Researcher: This site on ClpS, the adapter protein of the ATP-dependent Clp protease, mixes greasy helical surfaces with acidic side chains and loops rich in polar backbone. An antibody Fv has to cover the nonpolar parts without leaving polar groups buried and unpaired.

The target sequence is MFKVIMHNDDYTSMEFVVEMLMQVFHKSPTEANQIMLHIHFKGNGLCGVFPFEVAETKIAKVHATARAQGYPLRCSLAKA

The starting Fv is VH: EVQLQQSGAELVKPGASVKLSCTASGFTFSLAHIHWVKQRPEQGLEWIGRIRPRIDNTKYDPKFQGKATITADTSSNSAYLQLSSLTSEDTAVYYCSRDGSRSPFDYWGQGTLVTVSA VL: DIQMTQSPSSLSASLGGKVTITCKASQDISKFLAWYQHKPGKGPRLLIHYSYLLHPGIPSRFSGSGSGRDYSFSISNLEPEDIATYYCLQSAGPLTFGGGTKLEIK

This is the structural model for those sequences.
């Protein structure tokens, strides 16, 4: 099982982060906003814990969606 | 320090075109998203559109389709707003602004007055 | 599109007093609401974002609150420099501004 960690940057909007947390990580609106605030004020936040292949797929989707909209948003893996 | 420096006031005739500039400093221009906003005298603020310079992607409010063209030059850290077929309705102050990670429009230029007069 | 109804359109208040301005959205905007101060001859200045978060450098006498569709902005201990027009902006959907509130200090 692997943690997916989302990292803050100075360019990706709060709205986009919430959108990713809801669409890719299936967070409720309330949870997504709480995680988003944690990312923006603490530097990173936990998106979820998944098997390796699932975590990789979710990270790839976040990165592809972010780059398609011109955002440098980054996620990484950590062993759970 | 984040700055958006806009070009000087323009006096133009109906039917002409004008190109306004917005030059950025204090941040990585190619990663930012740049917006243009219109304010007519005694009226509120209207969003015109934005450009995402990294991917050269634009979006416009439908009211400005065909009126406004937004471009960017990452080598000069500049965004541009071109307004075509000018009429008296285009007389306004035009602002550039950038998106920030905390909110849209966290920093604004000083505005450029465009006056369309016969 | 999300419509923003800002009230009042103008108001007068005394130095040292307090004013409250409201914005109502046509649908839930999940606190994606910012407040701007605009003075003639200058670009607008961000005061508050995400409904209640003060932008760095903004005095704490500016405050915001609200959720869902209903949002409020207040200035306490009014100073002469607060003479300006104030706007809300929603960013939950395609960007739309409130109609603005002109503040006079008598």
């Amino acid at each position: 099982m692997f943690k997916v960690i989302m990292h803050n940057d100075d360019y990706t909007s709060m709205e986009f982060v919430v959108e990713m947390l809801m669409q890719v990580f299936h967070k409720s609106p309330t949870e997504a906003n709480q995680i988003m605030l944690h990312i923006h004020f603490k530097g990173n936040g936990l998106c979820g814990v998944f098997p390796f292949e699932v975590a990789e797929t979710k990270i790839a989707k976040v990165h592809a969606t972010a780059r398609a909209q011109g955002y440098p948003l980054r996620c990484s893996l950590a062993k759970a | 320090e984040v700055q958006l420096q806009q070009s000087g006031a323009e006096l133009v005739k109906p039917g002409a075109s004008v190109k306004l500039s917005c030059t950025a400093s204090g941040f990585t221009f190619s990663l930012a998203h740049i917006h243009w906003v219109k304010q007519r005298p005694e009226q509120g603020l209207e969003w015109i559109g934005r450009i995402r310079p990294r991917i050269d992607n634009t979006k416009y409010d439908p009211k400005f389709q065909g009126k406004a063209t937004i471009t960017a030059d990452t080598s000069s850290n500049s965004a541009y707003l071109q307004l075509s077929s000018l009429t008296s309705e285009d007389t306004a102050v035009y602002y550039c602004s950038r998106d920030g990670s905390r909110s849209p429009f966290d920093y604004w230029g000083q505005g450029t007055l465009v006056t369309v007069s016969a | 599109d999300i419509q923003m109804t800002q009230s009042p359109s103008s108001l007068s208040a005394s130095l040292g007093g307090k004013v409250t301005i409201t914005c109502k959205a046509s649908q839930d905007i999940s606190k994606f609401l910012a407040w701007y101060q605009h003075k003639p001859g200058k670009g607008p200045r961000l005061l508050i974002h995400y409904s209640y978060l003060l932008h760095p450098g903004i005095p704490s006498r500016f405050s915001g609150s609200g959720s869902g569709r209903d949002y409020s902005f207040s200035i306490s201990n009014l100073e002469p420099e607060d003479i300006a027009t104030y706007y809300c902006l929603q960013s939950a959907g395609p960007l739309t501004f409130g109609g603005g509130t002109k503040l006079e200090i008598k």

Modeller: Every structure and binding outcome here is computed, and none is measured. Numbering runs sequentially along each chain, with no antibody scheme. I mark binder residues VH or VL, and unmarked residues belong to the target. Each mutant is compared with the parent sequence, the best design so far.

Researcher: Is VH Leu31Ser + VL Tyr50Asn favourable for binding?

Modeller: No, it is predicted to be strongly unfavourable. In the parent, VH Leu31 in CDR-H1 rests against Tyr11, while VL Tyr50 in CDR-L2 covers Met14, Met36 and Leu37 and hydrogen-bonds to Asn33. The mutant has no reliable pose. Both replacements are smaller and polar, so lost nonpolar contact is a plausible cause.

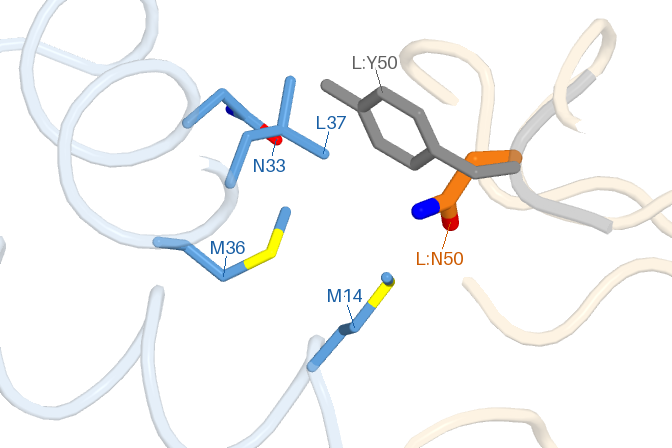
VL Tyr50Asn, laid onto the parent's pose near Met14, Asn33, Met36 and Leu37, with the old side chain gray, the new one orange and target residues blue. Each close-up shows one of several predicted models, with close polar atoms joined by dashes; the description keeps to bonds found in a majority of the models.

Researcher: Suppose VH His33Trp + VL Tyr50Met were introduced. What would happen?

Modeller: Predicted binding would weaken sharply. VH His33 in CDR-H1 normally hydrogen-bonds to the backbone of Gln69 and Gly70 and lies against Tyr71. Tryptophan may be too bulky there, and methionine lacks the ring and hydroxyl of VL Tyr50. With no dependable pose, I cannot separate these effects.

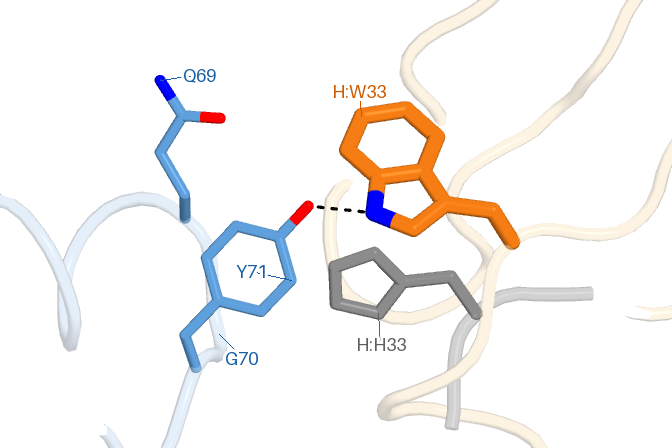
VH His33Trp beside Gln69, Gly70 and Tyr71.

Researcher: True or false: VL Phe32Val would outperform the parent sequence.

Modeller: False, it is predicted to fall far behind. VL Phe32 in CDR-L1 spreads across Met14, Glu15 and Val18 on a target helix, and this change alone leaves the docking uncertain. Valine is hydrophobic too, but probably too short to reach that surface.

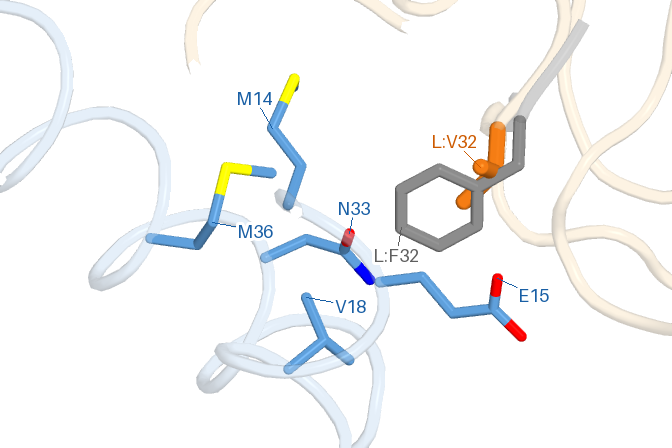
VL Phe32Val with Met14, Glu15 and Val18.

Researcher: Predict the effect of VH Leu31Asp + VL Tyr50Leu on complex formation.

Modeller: It is predicted to be heavily disfavoured. VL Leu50 keeps only Leu37, giving up both methionines and the bond to Asn33. VH Asp31 still meets Tyr11 and adds Pro72, but these rings are probably poor company for a carboxylate. New contacts from VH Phe27 to Tyr11, VH Arg52 to Gln69 and VH Ser101 to Asp9 do not compensate.

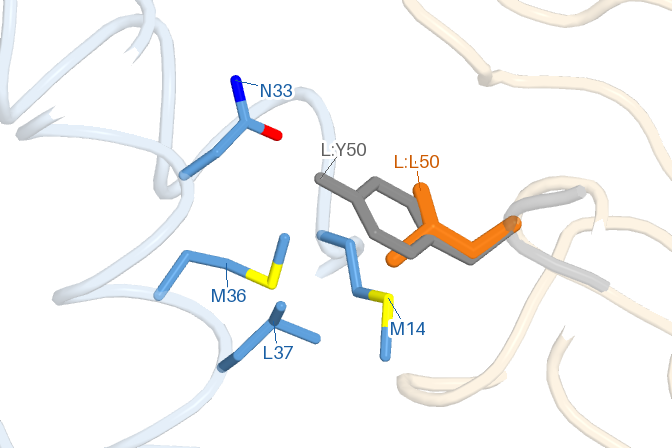
VL Tyr50Leu with Met14, Asn33, Met36 and Leu37.

Researcher: Does VH Thr28Ala + VL Tyr50Leu strengthen binding?

Modeller: No, modelled binding gets weaker. VL Leu50 again holds only Leu37. In CDR-H1, VH Ala28 keeps the backbone hydrogen bond to Tyr11 but loses the one from threonine's hydroxyl, while VH Ser101 gains a backbone bond to Asp10. The decline is milder than the previous mutant's, suggesting that VH Asp31 costs more than VH Ala28.

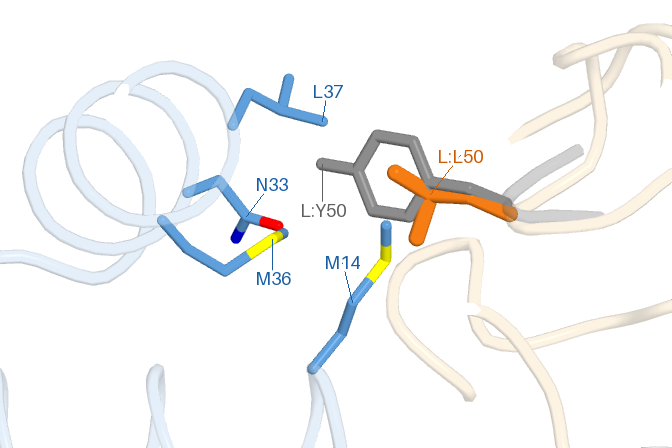
VL Tyr50Leu facing Met14, Asn33, Met36 and Leu37.

Researcher: Would VH Ile55Thr + VH Ser101Asp be a favourable pair?

Modeller: No, the prediction is very unfavourable. In the parent, VH Ile55 in CDR-H2 lies on Gln69 and Gly70, and VH Ser101 in CDR-H3 touches Asp10. The mutant cannot be placed with confidence. Threonine offers less nonpolar surface, and aspartate could be repelled by Asp9 and Asp10, so either may contribute.

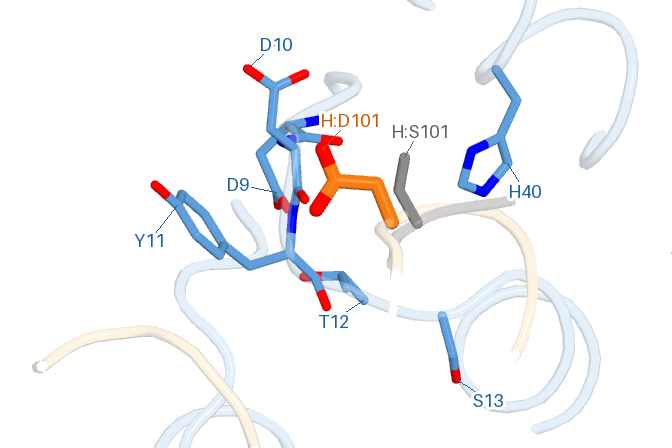
VH Ser101Asp, laid onto the parent's pose near Asp9, Asp10 and His40.

Researcher: What if we introduce VH Ser101Pro + VL Tyr50Phe?

Modeller: Binding would probably weaken. VL Phe50 still covers Met14, Met36 and Leu37, but touches Asn33 without a hydrogen bond. VH Pro101 stays against Asp10 and adds a backbone bond to Met14. The missing hydroxyl or proline's constraint on the loop could be responsible.

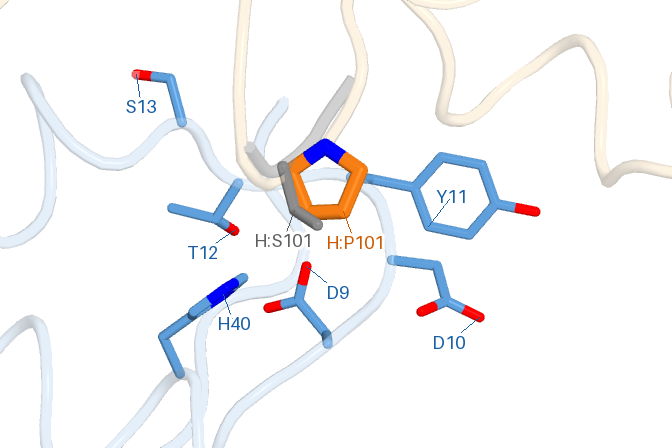
VH Ser101Pro beside the stretch from Asp9 to Ser13 and His40.

Researcher: True or false: VH Ile55Tyr would beat the parent sequence.

Modeller: False, it is expected to underperform. The tyrosine keeps Gly70, leans on Arg67 and hydrogen-bonds to its backbone, but gives up Gln69. Elsewhere, VH Thr28 loses its side-chain bond to Tyr11, and VH Ser101 gains bonds to the backbone of Asp9 and Asp10. Isoleucine's compact shape may simply fit this helix end better.

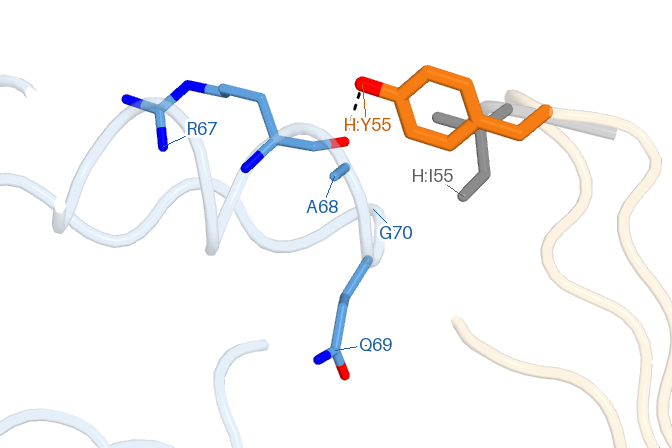
VH Ile55Tyr with Arg67, Ala68, Gln69 and Gly70.

Researcher: Predict how VL Ser91Ile affects complex formation.

Modeller: It is predicted to be disfavoured. VL Ser91 in CDR-L3 hydrogen-bonds to Glu15, whereas isoleucine only grazes it. That probably deprives the carboxylate of a useful donor. VH Ser101 again bonds to the backbone of Asp9 and Asp10, without rescuing the mutant.

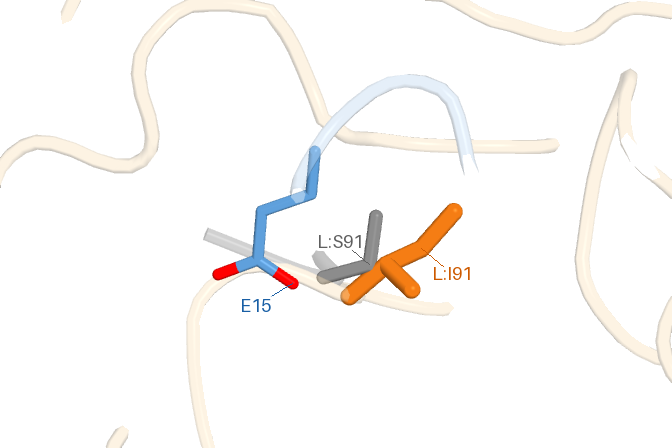
VL Ser91Ile next to Glu15.

Researcher: Does VL Phe32Met tighten binding?

Modeller: No, predicted binding stays about the same. Methionine loses Met14 but keeps Glu15 and Val18, and VL Ser91 now also rests against Glu15. Set beside valine, this suggests that reach matters more here than an aromatic ring. The parent keeps phenylalanine.

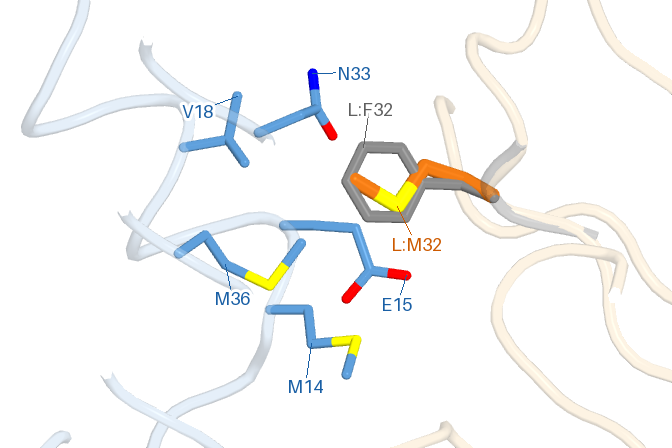
VL Phe32Met with Met14, Glu15 and Val18.

Researcher: Is VH Pro104Asn + VL Tyr50Phe favourable?

Modeller: It is predicted to be neutral and is not carried forward. VH position 104 in CDR-H3 only brushes Glu15, before and after. VL Phe50 retains its nonpolar contacts without the Asn33 bond, and VH Ser101 bonds to the backbone of Asp9 and Asp10. The hydroxyl thus looks dispensable here, which casts suspicion on VH Pro101 in the earlier pair.

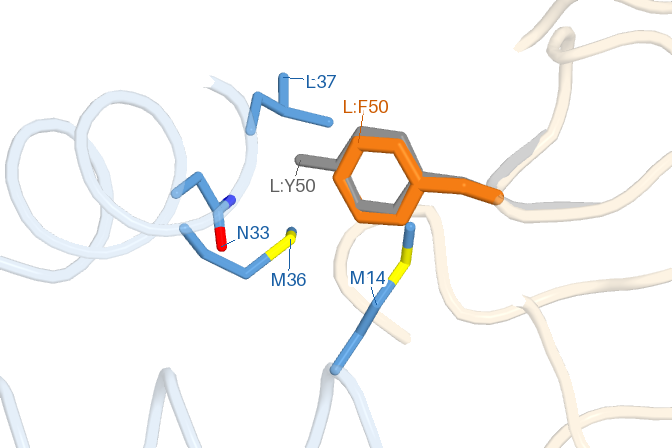
VL Tyr50Phe with Met14, Asn33, Met36 and Leu37.

Researcher: Suppose we make VH Thr28Trp + VL Phe32Ser. What happens?

Modeller: Binding would be expected to drop steeply. No trustworthy pose remains. Serine is unlikely to span Met14, Glu15 and Val18, consistent with the valine result. Tryptophan might also crowd Tyr11, where VH Thr28 hydrogen-bonds, but its share is unknown.

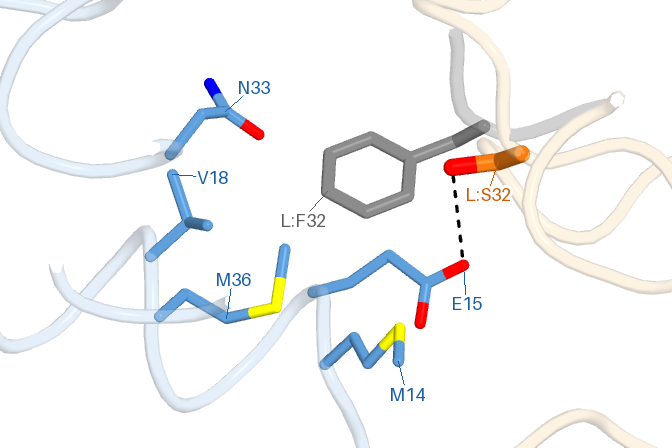
VL Phe32Ser facing Met14, Glu15 and Val18.

Researcher: True or false: VH Asn57Thr + VL Ser30Gln would outperform the parent sequence.

Modeller: True, it is predicted to do better, and it becomes the parent sequence. VH position 57 in CDR-H2 has no stable target contact with either residue. In CDR-L1, VL Ser30 skims Asn33, and the longer glutamine also skims Met22 and Pro29. Such faint contacts do not explain the gain.

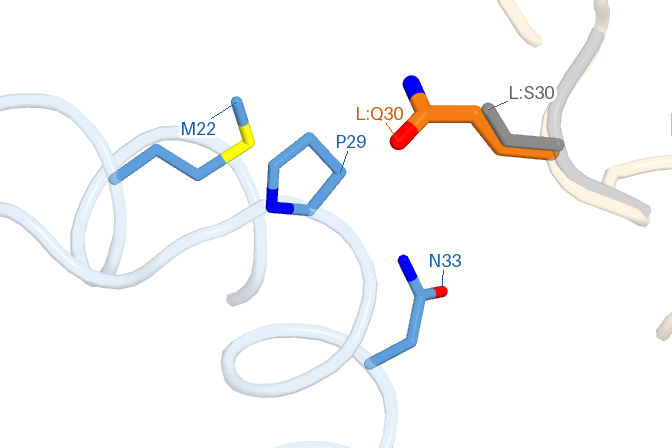
VL Ser30Gln near Met22, Pro29 and Asn33.

Researcher: Predict the outcome of VL Phe32Met + VL Tyr50Met.

Modeller: Complex formation is predicted to be strongly disfavoured. The mutant yields no convincing pose. VL Met32 was tolerated alone in the earlier parent, so suspicion falls on VL Met50, or on replacing both rings around Met14 with flexible chains.

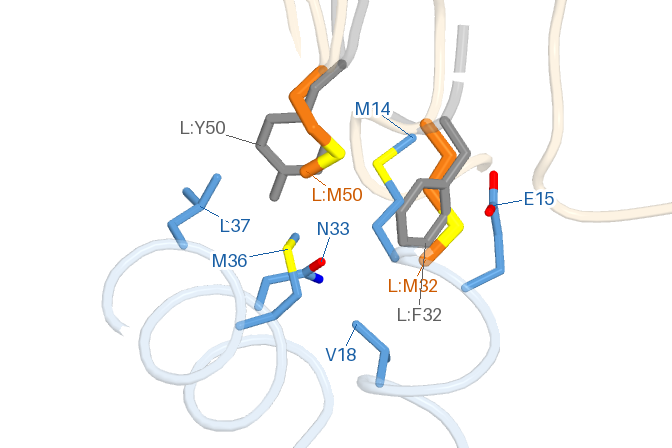
VL Phe32Met + VL Tyr50Met with Met14, Glu15, Val18, Asn33, Met36 and Leu37.

Researcher: Does VH Asp99Gln strengthen binding?

Modeller: Yes, predicted binding strengthens, and this becomes the parent sequence. VH Asp99 in CDR-H3 has no lasting target contact, whereas glutamine hydrogen-bonds to Tyr71. VH Phe27 now meets Tyr11 and framework VL His49 meets Met14, although VH Thr28 loses its side-chain bond to Tyr11. The extra reach probably helps, as may removing a negative charge near an acidic surface.

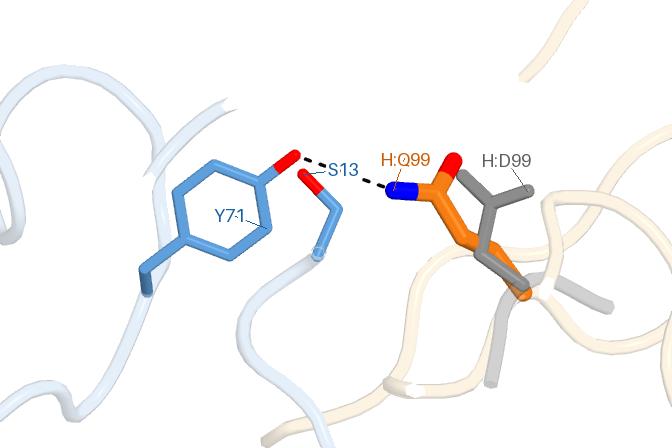
VH Asp99Gln with Ser13 and Tyr71.

Researcher: Is VH Thr28Ser + VH Ser101Asn favourable?

Modeller: The prediction is neither favourable nor harmful, so the parent stays. VH Ser28 keeps the backbone bond to Tyr11. VH Asn101 preserves the contact with Asp10 and the backbone bonds to Asp10 and Met14 that serine makes in this parent. It adds a bond to the Asp9 backbone, with no evident net benefit.

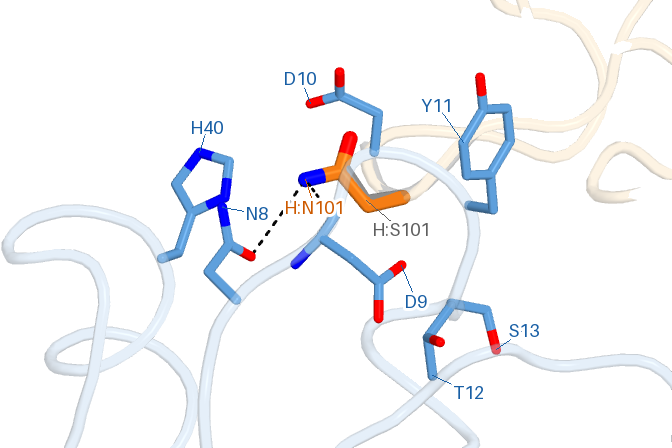
VH Ser101Asn with Asn8, Asp9, Asp10 and His40.

Researcher: Suppose VH Ser101Lys + VL Ser91His were introduced. What would follow?

Modeller: Predicted binding would improve, and both changes are carried forward. VH Lys101 keeps the Asp10 contact and the backbone bonds to Asp10 and Met14. It also hydrogen-bonds to Asn8 and His40 and lies against His40. Its positive charge plausibly suits the neighbouring aspartates. VL His91 preserves the hydrogen bond to Glu15 that isoleucine lost. Lysine supplies the new contacts, but neither change is tested alone, so the credit stays with the pair.

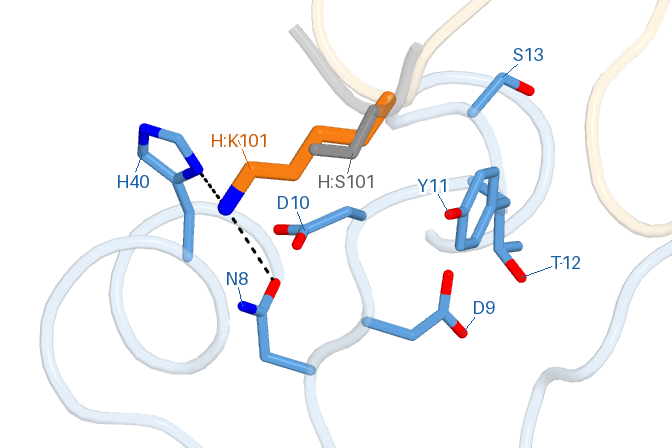
VH Ser101Lys with Asn8, Asp9, Asp10 and His40.

Researcher: Which design is best overall?

Modeller: The one carrying VH Asn57Thr + VH Asp99Gln + VH Ser101Lys + VL Ser30Gln + VL Ser91His. It is predicted to bind far better than the starting Fv, with a confidently modelled interface.

Its sequence is VH: EVQLQQSGAELVKPGASVKLSCTASGFTFSLAHIHWVKQRPEQGLEWIGRIRPRIDTTKYDPKFQGKATITADTSSNSAYLQLSSLTSEDTAVYYCSRQGKRSPFDYWGQGTLVTVSA VL: DIQMTQSPSSLSASLGGKVTITCKASQDIQKFLAWYQHKPGKGPRLLIHYSYLLHPGIPSRFSGSGSGRDYSFSISNLEPEDIATYYCLQHAGPLTFGGGTKLEIK

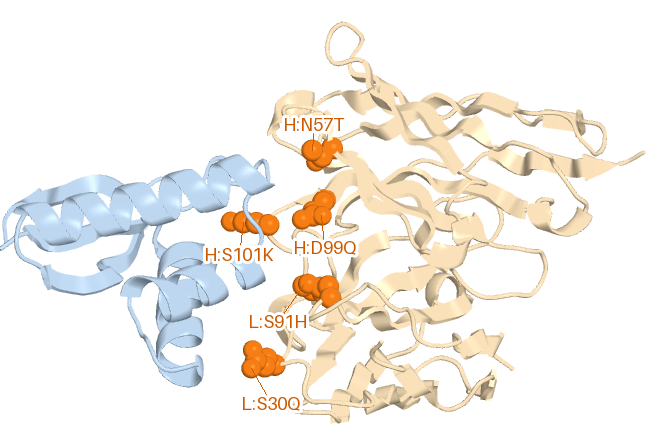
The whole final complex, with the target pale blue, the binder pale orange and side chains that differ from the start as orange spheres.

Researcher: What does this target want from a binder?

Modeller: On the helical face, the predictions favour an aromatic ring at VL 50 over Met36 and Leu37, and a far-reaching hydrophobic side chain, phenylalanine or methionine, at VL 32 over Glu15 and Val18. VL His49 and VL Leu53 extend that cover to Met14 and Phe41. Glu15 appears to want a hydrogen-bond donor at VL 91, such as serine or histidine.

Around the loops, the best model surrounds Tyr11 with VH Phe27, Leu31 and Ala32 and the backbone of VH Thr28. VH His33, Arg52 and Ile55 hold the turn at Gln69 and Gly70. In CDR-H3, the predictions favour glutamine at VH 99 for Tyr71 and, in combination with VL His91, lysine at VH 101 for Asn8, Asp10 and His40, with VH Arg102 also against His40.

They argue against short side chains at VL 32, a nonpolar one at VL 91 and tyrosine at VH 55. On the weaker evidence of paired changes, they also discourage losing the ring at VL 50, tryptophan at VH 28 or 33, proline at VH 101, and acidic residues at VH 31 or 101 near the target's aspartate-bearing loop.